# Fitting an antibody to the helices of Mediator subunit 11

The surface this antibody covers is helical and mostly polar. Glutamines, histidines and charged side chains surround a small patch of alanine, glycine and leucine where a greasy group can settle. It belongs to Mediator of RNA polymerase II transcription subunit 11, from Eremothecium.

Target: MPQPDSVKARLAALDRIDDELCAVLQHAQATIGALAELKRGHAALQPQLEQHVRDYYRTLEHSTVALRNEIRELDAAVGTQLLPVNIGKRAVGQDQEKLSEQLAQMDKYVGSM

Starting antibody Fv: VH: EVQLQQSGAELVKPGASVKLSCTASGFLIKFEDMHWVKQRPEKGLEWIGRIFVAMDNIKYDPKFQDKATITADTSSNTAYLQLSSLTSEDTAVYYCAGEKYYGLAYWGQGTTLTVSS VL: DIQMTQSPASLSASVGETVTITCRASGNIDDYVAWYQQKQGKSPQLLVYNSDDLEDGVPSRFSGSGSGTQYSLKINSLQPEDFGSYYCQHTGPSPQTFGGGTKLEIK

Modelled complex:
Amino acid sequence: MPQPDSVKARLAALDRIDDELCAVLQHAQATIGALAELKRGHAALQPQLEQHVRDYYRTLEHSTVALRNEIRELDAAVGTQLLPVNIGKRAVGQDQEKLSEQLAQMDKYVGSM
Amino acid sequence: EVQLQQSGAELVKPGASVKLSCTASGFLIKFEDMHWVKQRPEKGLEWIGRIFVAMDNIKYDPKFQDKATITADTSSNTAYLQLSSLTSEDTAVYYCAGEKYYGLAYWGQGTTLTVSS
Amino acid sequence: DIQMTQSPASLSASVGETVTITCRASGNIDDYVAWYQQKQGKSPQLLVYNSDDLEDGVPSRFSGSGSGTQYSLKINSLQPEDFGSYYCQHTGPSPQTFGGGTKLEIK
């Protein structure tokens, strides 16, 4: 079944996104911590502050893009599996006939499970 | 200047445990990921794990999950690697490293561990 | 878990030549790649991070490239001090595995 391999790949991708989101929070904590030390006069922390600010934005951007891609993959899979296709806008009077065909197709899929 | 100073060479017997240390100067480990890396003689680098010190968030390579324990002490600015149930396969040089920009930019000098009867 | 396959395992080249070392990840790693040089008896040194960003102080004859699952380190116009071992590393979500290494020797 192609779905078990596809699901495994999507779950692995979601696990990676989760780890990246945790890293975003770690960079935020380090940014706030380094800023507090700079306010106390520990100027040697400036490079650490700058590093975590940069990594915060990079990691946030990457994880957001990755999550949007996973939503896109989920949307494509739902459209392929549940609504097989292309409900045309051709003629209004024919919409009921198309719906009946798709319902019959769904009954067939459920029956074959 | 950032420096990582590691503890000295260790000679230990099989079955024992050892705790290696890595003391940083020039930056605070509290806000960083500190990593440990193993290198057996004439072999490549093996990632053991890392700790994000402020949150005590620790990750290990599964191969080291039951062998290694990574800890840190922010008051002494020191990271630790404890290795248990030592065997000859644990004979190696162990490096600590500090992360910058998702790369290991700062490296200690390495600690040689020899496990021998 | 991501596995990093580095090639070649060893490489012989002359001073002045250009060499390329490659690293293939078992899945997409989105430029979370670092490259290291290790001279015999020394600690590793970071050369490249984020796939193609050069660490400060590293000569410009080193460059990184790649995307997705394929990454490369290129060394233009080899110098005598460039001989040693090179490693790639996956630096994204754990485990942050190293490639097997490439030993670069002068011929």
């Amino acid at each position: 079944m192609p779905q078990p391999d596809s699901v495994k790949a999507r779950l692995a991708a979601l696990d990676r996104i989760d780890d990246e989101l945790c890293a975003v929070l770690q960079h935020a904590q380090a940014t706030i911590g380094a800023l507090a030390e700079l306010k106390r006069g520990h100027a040697a922390l400036q490079p650490q502050l700058e590093q975590h600010v940069r990594d915060y934005y990079r990691t946030l951007e990457h994880s957001t893009v990755a999550l949007r891609n996973e939503i896109r993959e989920l949307d494509a899979a739902v459209g392929t599996q549940l609504l097989p296709v292309n409900i045309g806008k051709r003629a209004v009077g024919q919409d009921q006939e198309k719906l009946s065909e798709q319902l019959a197709q769904m009954d067939k899929y459920v029956g074959s499970m | 200047e950032v420096q990582l100073q590691q503890s000295g060479a260790e000679l230990v017997k099989p079955g024992a445990s050892v705790k290696l240390s890595c003391t940083a100067s020039g930056f605070l480990i509290k806000f960083e990921d500190m990593h440990w890396v193993k290198q057996r003689p004439e072999k490549g680098l093996e990632w053991i794990g890392r700790i994000f010190v402020a949150m005590d968030n620790i990750k290990y390579d599964p191969k080291f999950q039951d062998k290694a324990t990574i800890t840190a002490d922010t008051s002494s600015n020191t990271a630790y690697l404890q290795l248990s149930s030592l065997t000859s396969e644990d004979t190696a040089v162990y490096y600590c490293a500090g992360e910058k920009y998702y790369g290991l930019a700062y490296w200690g000098q390495g600690t040689t561990l020899t496990v021998s009867s | 878990d991501i596995q990093m396959t580095q090639s070649p395992a060893s490489l012989s080249a002359s001073v002045g030549e250009t060499v390329t070392i490659t690293c293939r990840a078992s899945g997409n790693i989105d430029d979370y790649v670092a490259w290291y040089q290790q001279k015999q008896g020394k600690s590793p040194q970071l050369l490249v991070y984020n796939s193609d960003d050069l660490e400060d102080g590293v000569p410009s004859r080193f460059s990184g490239s790649g995307s997705g699952t394929q990454y490369s380190l290129k060394i233009n116009s080899l110098q005598p001090e460039d001989f040693g071992s090179y490693y790639c590393q996956h630096t994204g979500p754990s485990p942050q595995t190293f490639g097997g290494g490439t030993k670069l020797e002068i011929k």

All structures and binding outcomes here are computed, and none is measured. Antibody residues are marked HC for the heavy chain or LC for the light chain, and unmarked residues belong to the target. Numbering runs sequentially along each chain.

## The aromatic residues and their neighbors

The first mutant has proline in place of HC Leu28 and arginine in place of HC Tyr101. Here the pair sharply lowers predicted binding. In the starting design, HC Leu28 rests against target Leu45 and hydrogen bonds to Gln48 through its backbone, while HC Tyr101 lies on Gln51 and Arg54. The mutant cannot be placed reliably, so its contacts are unknown. Proline may strain the loop, and arginine would bring positive charge near Arg54.

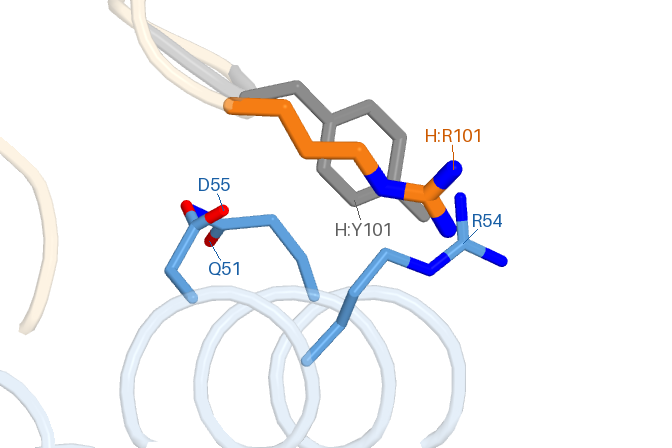
Arginine (new, orange) replaces HC Tyr101 (old, gray), overlaid on the earlier pose beside target Gln51, Arg54 and Asp55 (blue). Dashes in these pictures mark polar contacts in a single prediction; the discussion ignores those that don't recur across predictions.

The next carries leucine in place of HC Ala54, glutamine in place of HC Met55, tyrosine in place of HC Asn57 and leucine in place of LC Tyr32. In silico, these changes should lower affinity. HC Ala54 and HC Asn57 only graze the target, but HC Met55 covers Gln26 and Gln29. LC Tyr32 hydrogen bonds to Glu20 and leans on Arg58 and His62. Leucine cannot make that bond, though an uncertain pose leaves the cause open.

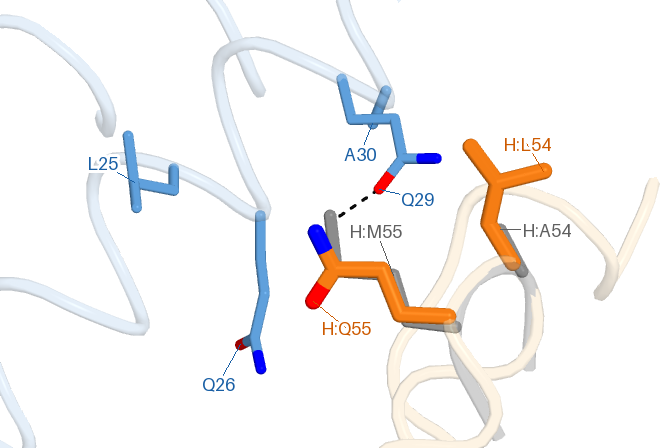
Leucine at HC 54 and glutamine at HC 55, near target Gln26 and Gln29.

For binding to the target, aspartate in place of HC Tyr102 with arginine in place of LC Tyr32 is predicted to be very detrimental. HC Tyr102, in CDR-H3, lies against Asp55 and hydrogen bonds to His27 and Thr59. No dependable pose emerges, but each new charge could meet its like: aspartate near Asp55, arginine near Arg58.

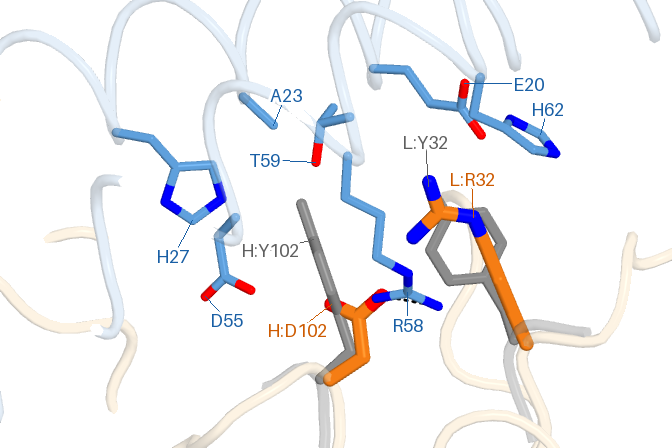
Aspartate at HC 102 and arginine at LC 32, with target Glu20, His27, Asp55 and Arg58.

With isoleucine in place of HC Phe27, glycine in place of HC Leu28, tyrosine in place of HC Phe52 and leucine in place of LC Tyr32, the binder is expected to bind far less tightly. The original phenylalanines sit against Gln48 and Gln26, respectively. The new arrangement is unresolved, although glycine leaves no side chain to cover Leu45 and may loosen CDR-H1.

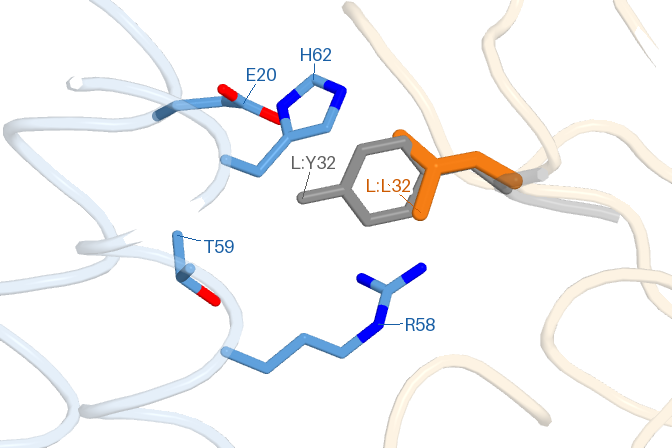
Leucine at LC 32, overlaid on the earlier pose near target Glu20, Arg58 and His62.

Here asparagine in place of both HC Tyr102 and LC Tyr32 greatly lowers predicted binding, and the model finds no clear placement. Asparagine can hydrogen bond, but it is probably too short to reach the tyrosines' partners, and it lacks their broad rings.

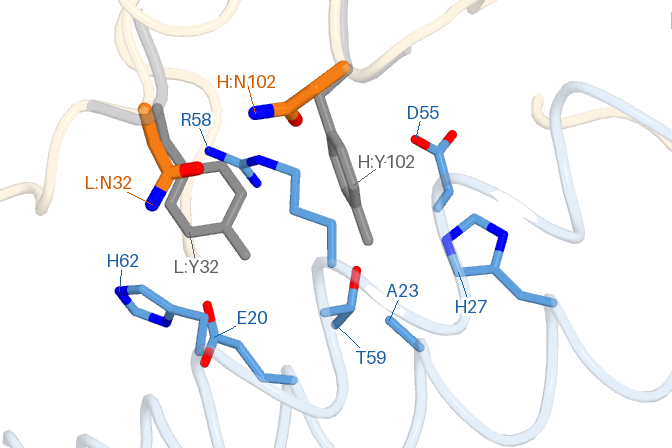
Asparagines at HC 102 and LC 32, overlaid on the earlier pose among target Glu20, His27, Thr59 and His62.

In silico, threonine in place of HC Phe31 with isoleucine in place of HC Tyr102 should lower affinity steeply. HC Phe31 covers the patch formed by Ala30, Gly33, Glu37 and Leu45, and its backbone bonds to His52. Small target residues leave room for a ring that threonine probably cannot fill, while isoleucine has no hydroxyl for His27 or Thr59. The mutant's own contacts are uncertain.

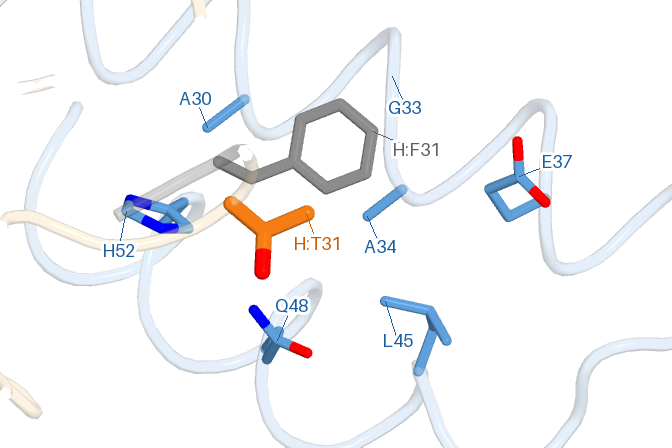
Threonine at HC 31, overlaid on the earlier pose by target Ala30, Gly33, Glu37 and Leu45.

Another mutant combines leucine in place of HC Arg50, alanine in place of HC Met55, serine in place of HC Tyr102 and arginine in place of LC Asp31. For binding, the set is predicted to be strongly detrimental. HC Arg50 has no lasting target contact, and LC Asp31 only brushes Arg58. With no trustworthy pose, the suspects include lost bulk at HC 55 and HC 102 and a new positive charge near Arg58.

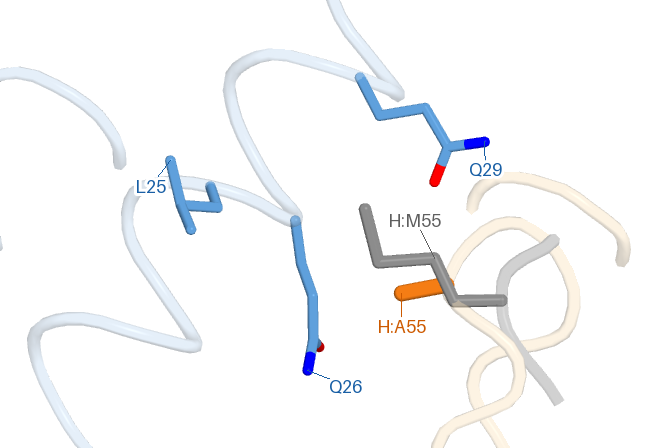
Alanine at HC 55, overlaid on the earlier pose beside target Gln26 and Gln29.

With asparagine in place of HC Phe27 and aspartate in place of HC Tyr101, the binder is expected to bind much less tightly. The rings that cover Gln48, Gln51 and Arg54 give way to short polar groups, and the aspartate may repel Asp55. The pose is too uncertain to confirm either idea.

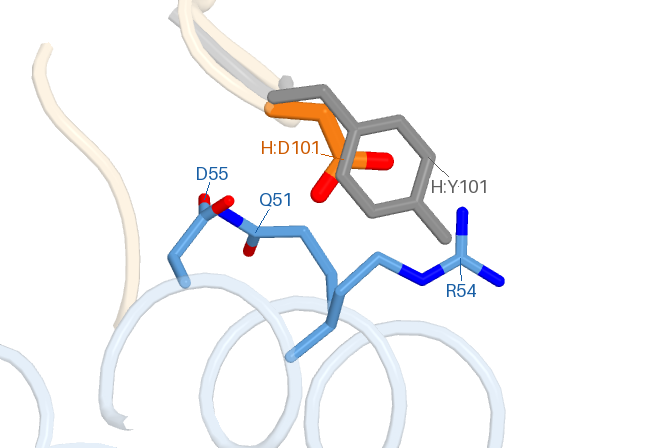
Aspartate at HC 101, overlaid on the earlier pose near target Gln51, Arg54 and Asp55.

Here tyrosine in place of HC Phe31, tyrosine in place of HC Asn57, glutamine in place of HC Lys100 and glutamate in place of LC Tyr32 lower predicted binding by a wide margin. HC Lys100 originally just skims Gln51. The complex is poorly defined, but an added hydroxyl could crowd the Ala30 patch, and glutamate could repel Glu20.

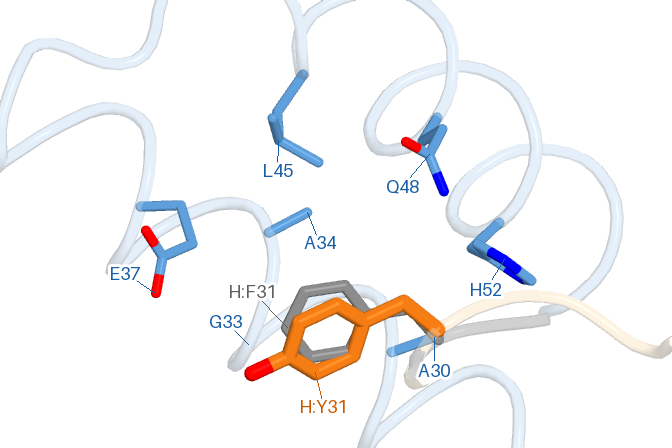
Tyrosine at HC 31, overlaid on the earlier pose against target Ala30, Gly33 and Leu45.

In silico, asparagine in place of HC Phe52 with leucine in place of HC Tyr102 should lower affinity. One change takes a ring off Gln26, and the other removes the hydroxyl available to His27 and Thr59. Either could matter, and the model does not settle on new contacts.

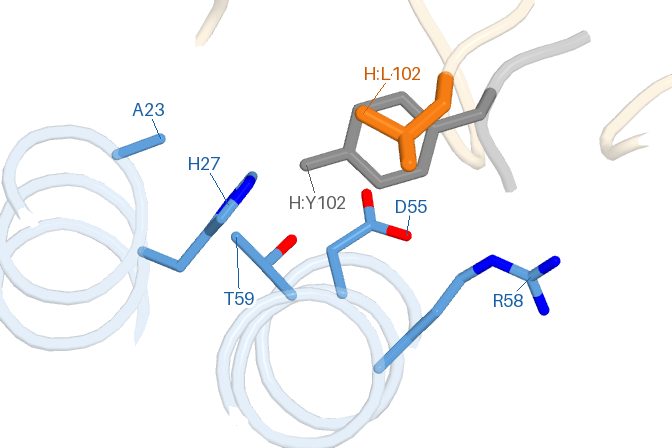
Leucine at HC 102, with target His27, Asp55 and Thr59.

The next mutant has leucine in place of HC Ala54, glutamine in place of HC Met55, alanine in place of HC Tyr102 and serine in place of LC Pro93. For binding, this combination is predicted to be highly detrimental. LC Pro93 normally touches Arg16 and Asp19. The pose is again unreliable, and losing the HC Tyr102 ring is a plausible cause, though not an isolated one.

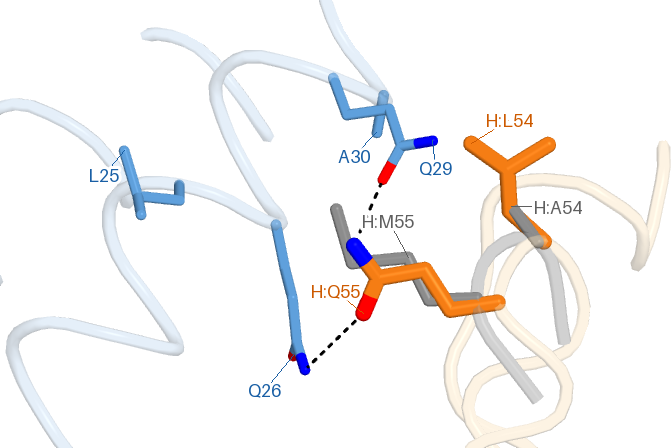
Leucine at HC 54 and glutamine at HC 55, beside target Gln26, Gln29 and Ala30.

## HC 31 and the patch around target Ala30

With aspartate in place of HC Phe31 and histidine in place of HC Arg50, the binder is expected to bind far less tightly. No firm pose results. Since HC Arg50 makes no regular contact, suspicion falls on the aspartate, which would put an acid on a mostly nonpolar patch next to Glu37. An effect of histidine on the antibody's own structure remains possible.

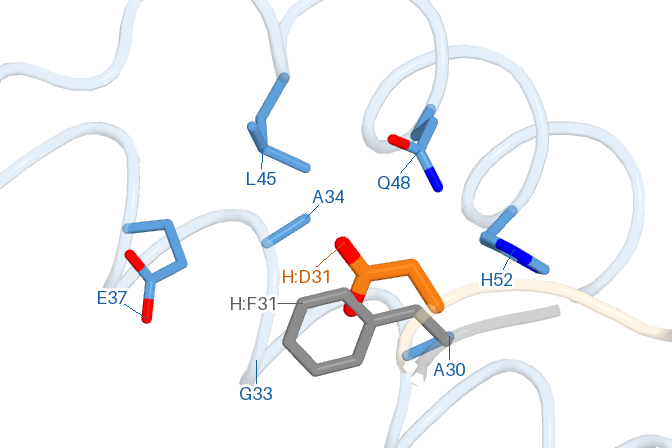
Aspartate at HC 31, overlaid on the earlier pose near target Ala30, Glu37 and Leu45.

Here aspartate in place of HC Phe31 with leucine in place of HC Tyr102 sharply lowers predicted binding. The mutant has no credible placement, perhaps because it gives up both the ring on the Ala30 patch and the ring beside Asp55. The starting antibody remains the best design so far.

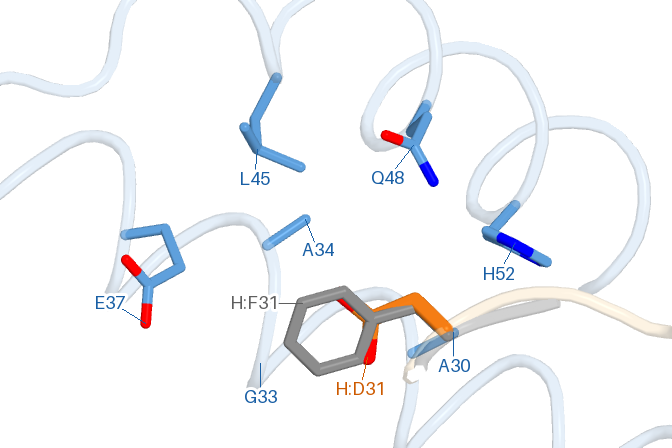
Aspartate at HC 31, overlaid on the earlier pose among target Gly33, Glu37 and His52.

## Around target Gln26, Gln29 and Arg16

In silico, tyrosine in place of HC Phe52 with serine in place of LC Pro93 should raise affinity. The tyrosine keeps the packing on Gln26 and adds hydrogen bonds to that residue's backbone and to Gln29. The serine leaves Arg16 and only brushes Asp19. Elsewhere, contacts shift: HC Leu28 reaches Glu37 and HC Lys100 settles on Gln51, while HC Phe31 slips off Leu45.

The new hydrogen bonds may explain the gain. Both changes appeared earlier in mutants that fared badly, so their companions evidently matter. Both are carried forward.

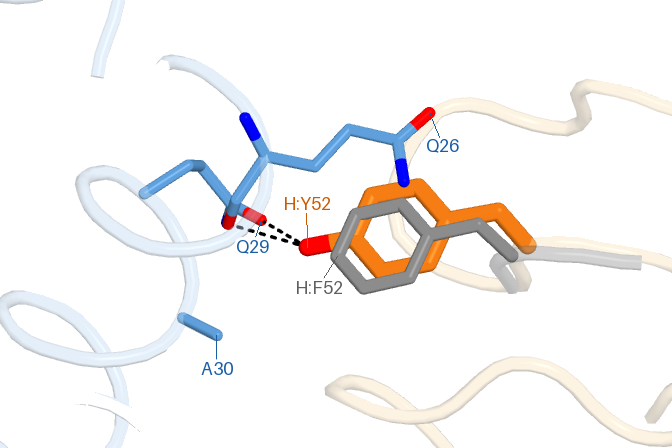
Tyrosine at HC 52, with target Gln26, Gln29 and Ala30.

Onto that design go phenylalanine in place of HC Asp33, phenylalanine back in place of HC Tyr52, aspartate in place of HC Met55 and tyrosine in place of LC Gly92. For binding, the set is predicted to be beneficial. HC Phe33 lies against Gln26, which the aspartate only grazed. LC Tyr92 packs against Arg16 and makes a backbone hydrogen bond with it, whereas glycine merely skimmed Asp19. HC Lys59 also regains the salt bridge to Asp19 that it has in the starting design.

In exchange, HC 52 gives up its hydrogen bonds, HC 55 its packing on Gln29, and LC Asp30 a salt bridge to Arg16. The added rings may outweigh these losses by covering the long target side chains. This becomes the best design so far.

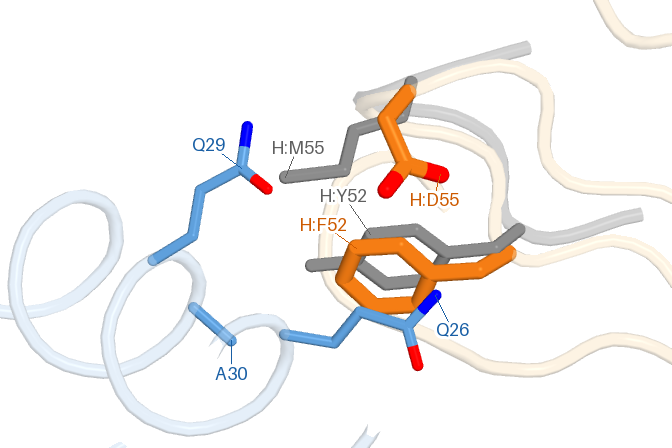
Phenylalanine at HC 52 and aspartate at HC 55, near target Gln26 and Gln29.

With leucine in place of HC Ala54 and alanine in place of HC Gly103, the binder is expected to bind more tightly. Leucine rests on Gln29, which alanine hardly reached. HC Phe31 returns to Leu45, HC Phe33 gains His27 and HC Phe52 gains Ala30, though HC Tyr101 loses packing on Asp55 and Arg58. HC 103 has no regular target contact either way, so any effect is probably through loop shape.

The same leucine featured in earlier mutants that fared worse, but those also removed an interface tyrosine. Both changes are kept.

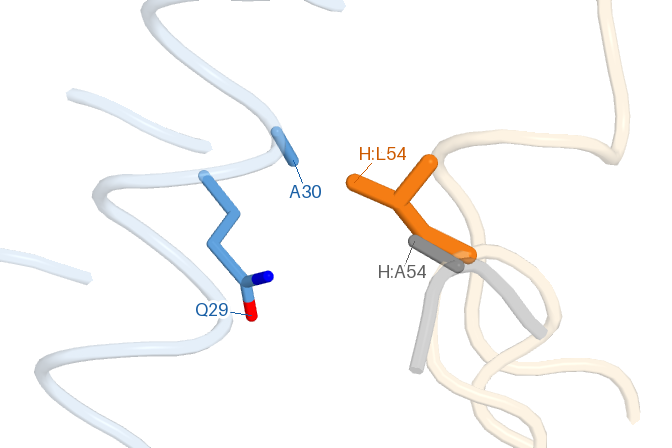
Leucine at HC 54, beside target Gln29 and Ala30.

## CDR-H3 and the helix around target Asp55

Here methionine in place of HC Gly26 with phenylalanine in place of HC Tyr101 lowers predicted binding. Methionine makes only glancing contact with Ala44 and Leu45. The ring at HC 101 keeps its backbone bond to Asp55 but moves from Gln51 and Arg54 to Arg58, Thr59 and His62. HC Tyr102 loses its bond to His27, and HC Phe31 leaves Leu45.

A new salt bridge from LC Asp53 to Arg58 and relief of the like-charge pairing between HC Glu99 and Asp55 apparently do not compensate. Neither change is kept.

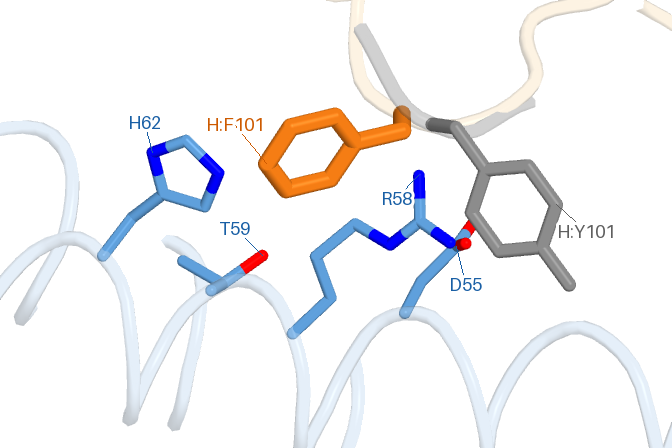
Phenylalanine at HC 101 by target Asp55, Arg58, Thr59 and His62, with the previous binder overlaid on the new pose.

## What this surface wants

The best design overall carries HC Phe33, HC Leu54, HC Asp55, HC Ala103, LC Tyr92 and LC Ser93. It is predicted to bind far better than the start, with a confidently modelled interface.

Final antibody: VH: EVQLQQSGAELVKPGASVKLSCTASGFLIKFEFMHWVKQRPEKGLEWIGRIFVLDDNIKYDPKFQDKATITADTSSNTAYLQLSSLTSEDTAVYYCAGEKYYALAYWGQGTTLTVSS VL: DIQMTQSPASLSASVGETVTITCRASGNIDDYVAWYQQKQGKSPQLLVYNSDDLEDGVPSRFSGSGSGTQYSLKINSLQPEDFGSYYCQHTYSSPQTFGGGTKLEIK

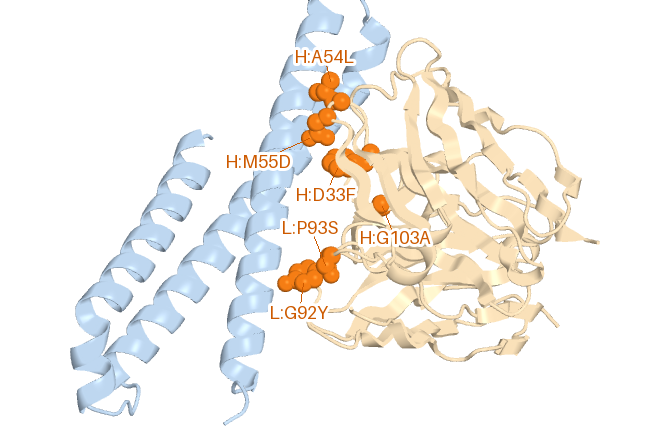
The final complex, with the target pale blue, the binder pale orange and side chains that differ from the start as orange spheres.

Every mutant combines changes, so preferences at single positions are inferences. The predictions favor keeping phenylalanine at HC 31 on the Ala30 patch, supported by HC Phe27 and HC Leu28 near Gln48 and Leu45. They also favor tyrosines at HC 101 against Gln51 and Arg54, at HC 102 between His27 and Thr59, and at LC 32 against Arg58 and His62.

Further modelled gains come with rings at HC 33 on Gln26 and LC 92 on Arg16, and with leucine at HC 54 on Gln29. HC 52 accepts phenylalanine or tyrosine. Polar partners complete the fit: HC Glu32 bonds to Gln48 and His52, HC Asp55 and HC Asn57 bond to Gln26, and HC Lys59 pairs with Asp19.

The predictions argue against trading the interface rings for short or charged side chains, especially where a new charge would face its like. Polar as this target is, the models favor covering it with aromatic rings backed by well-placed hydrogen bonds.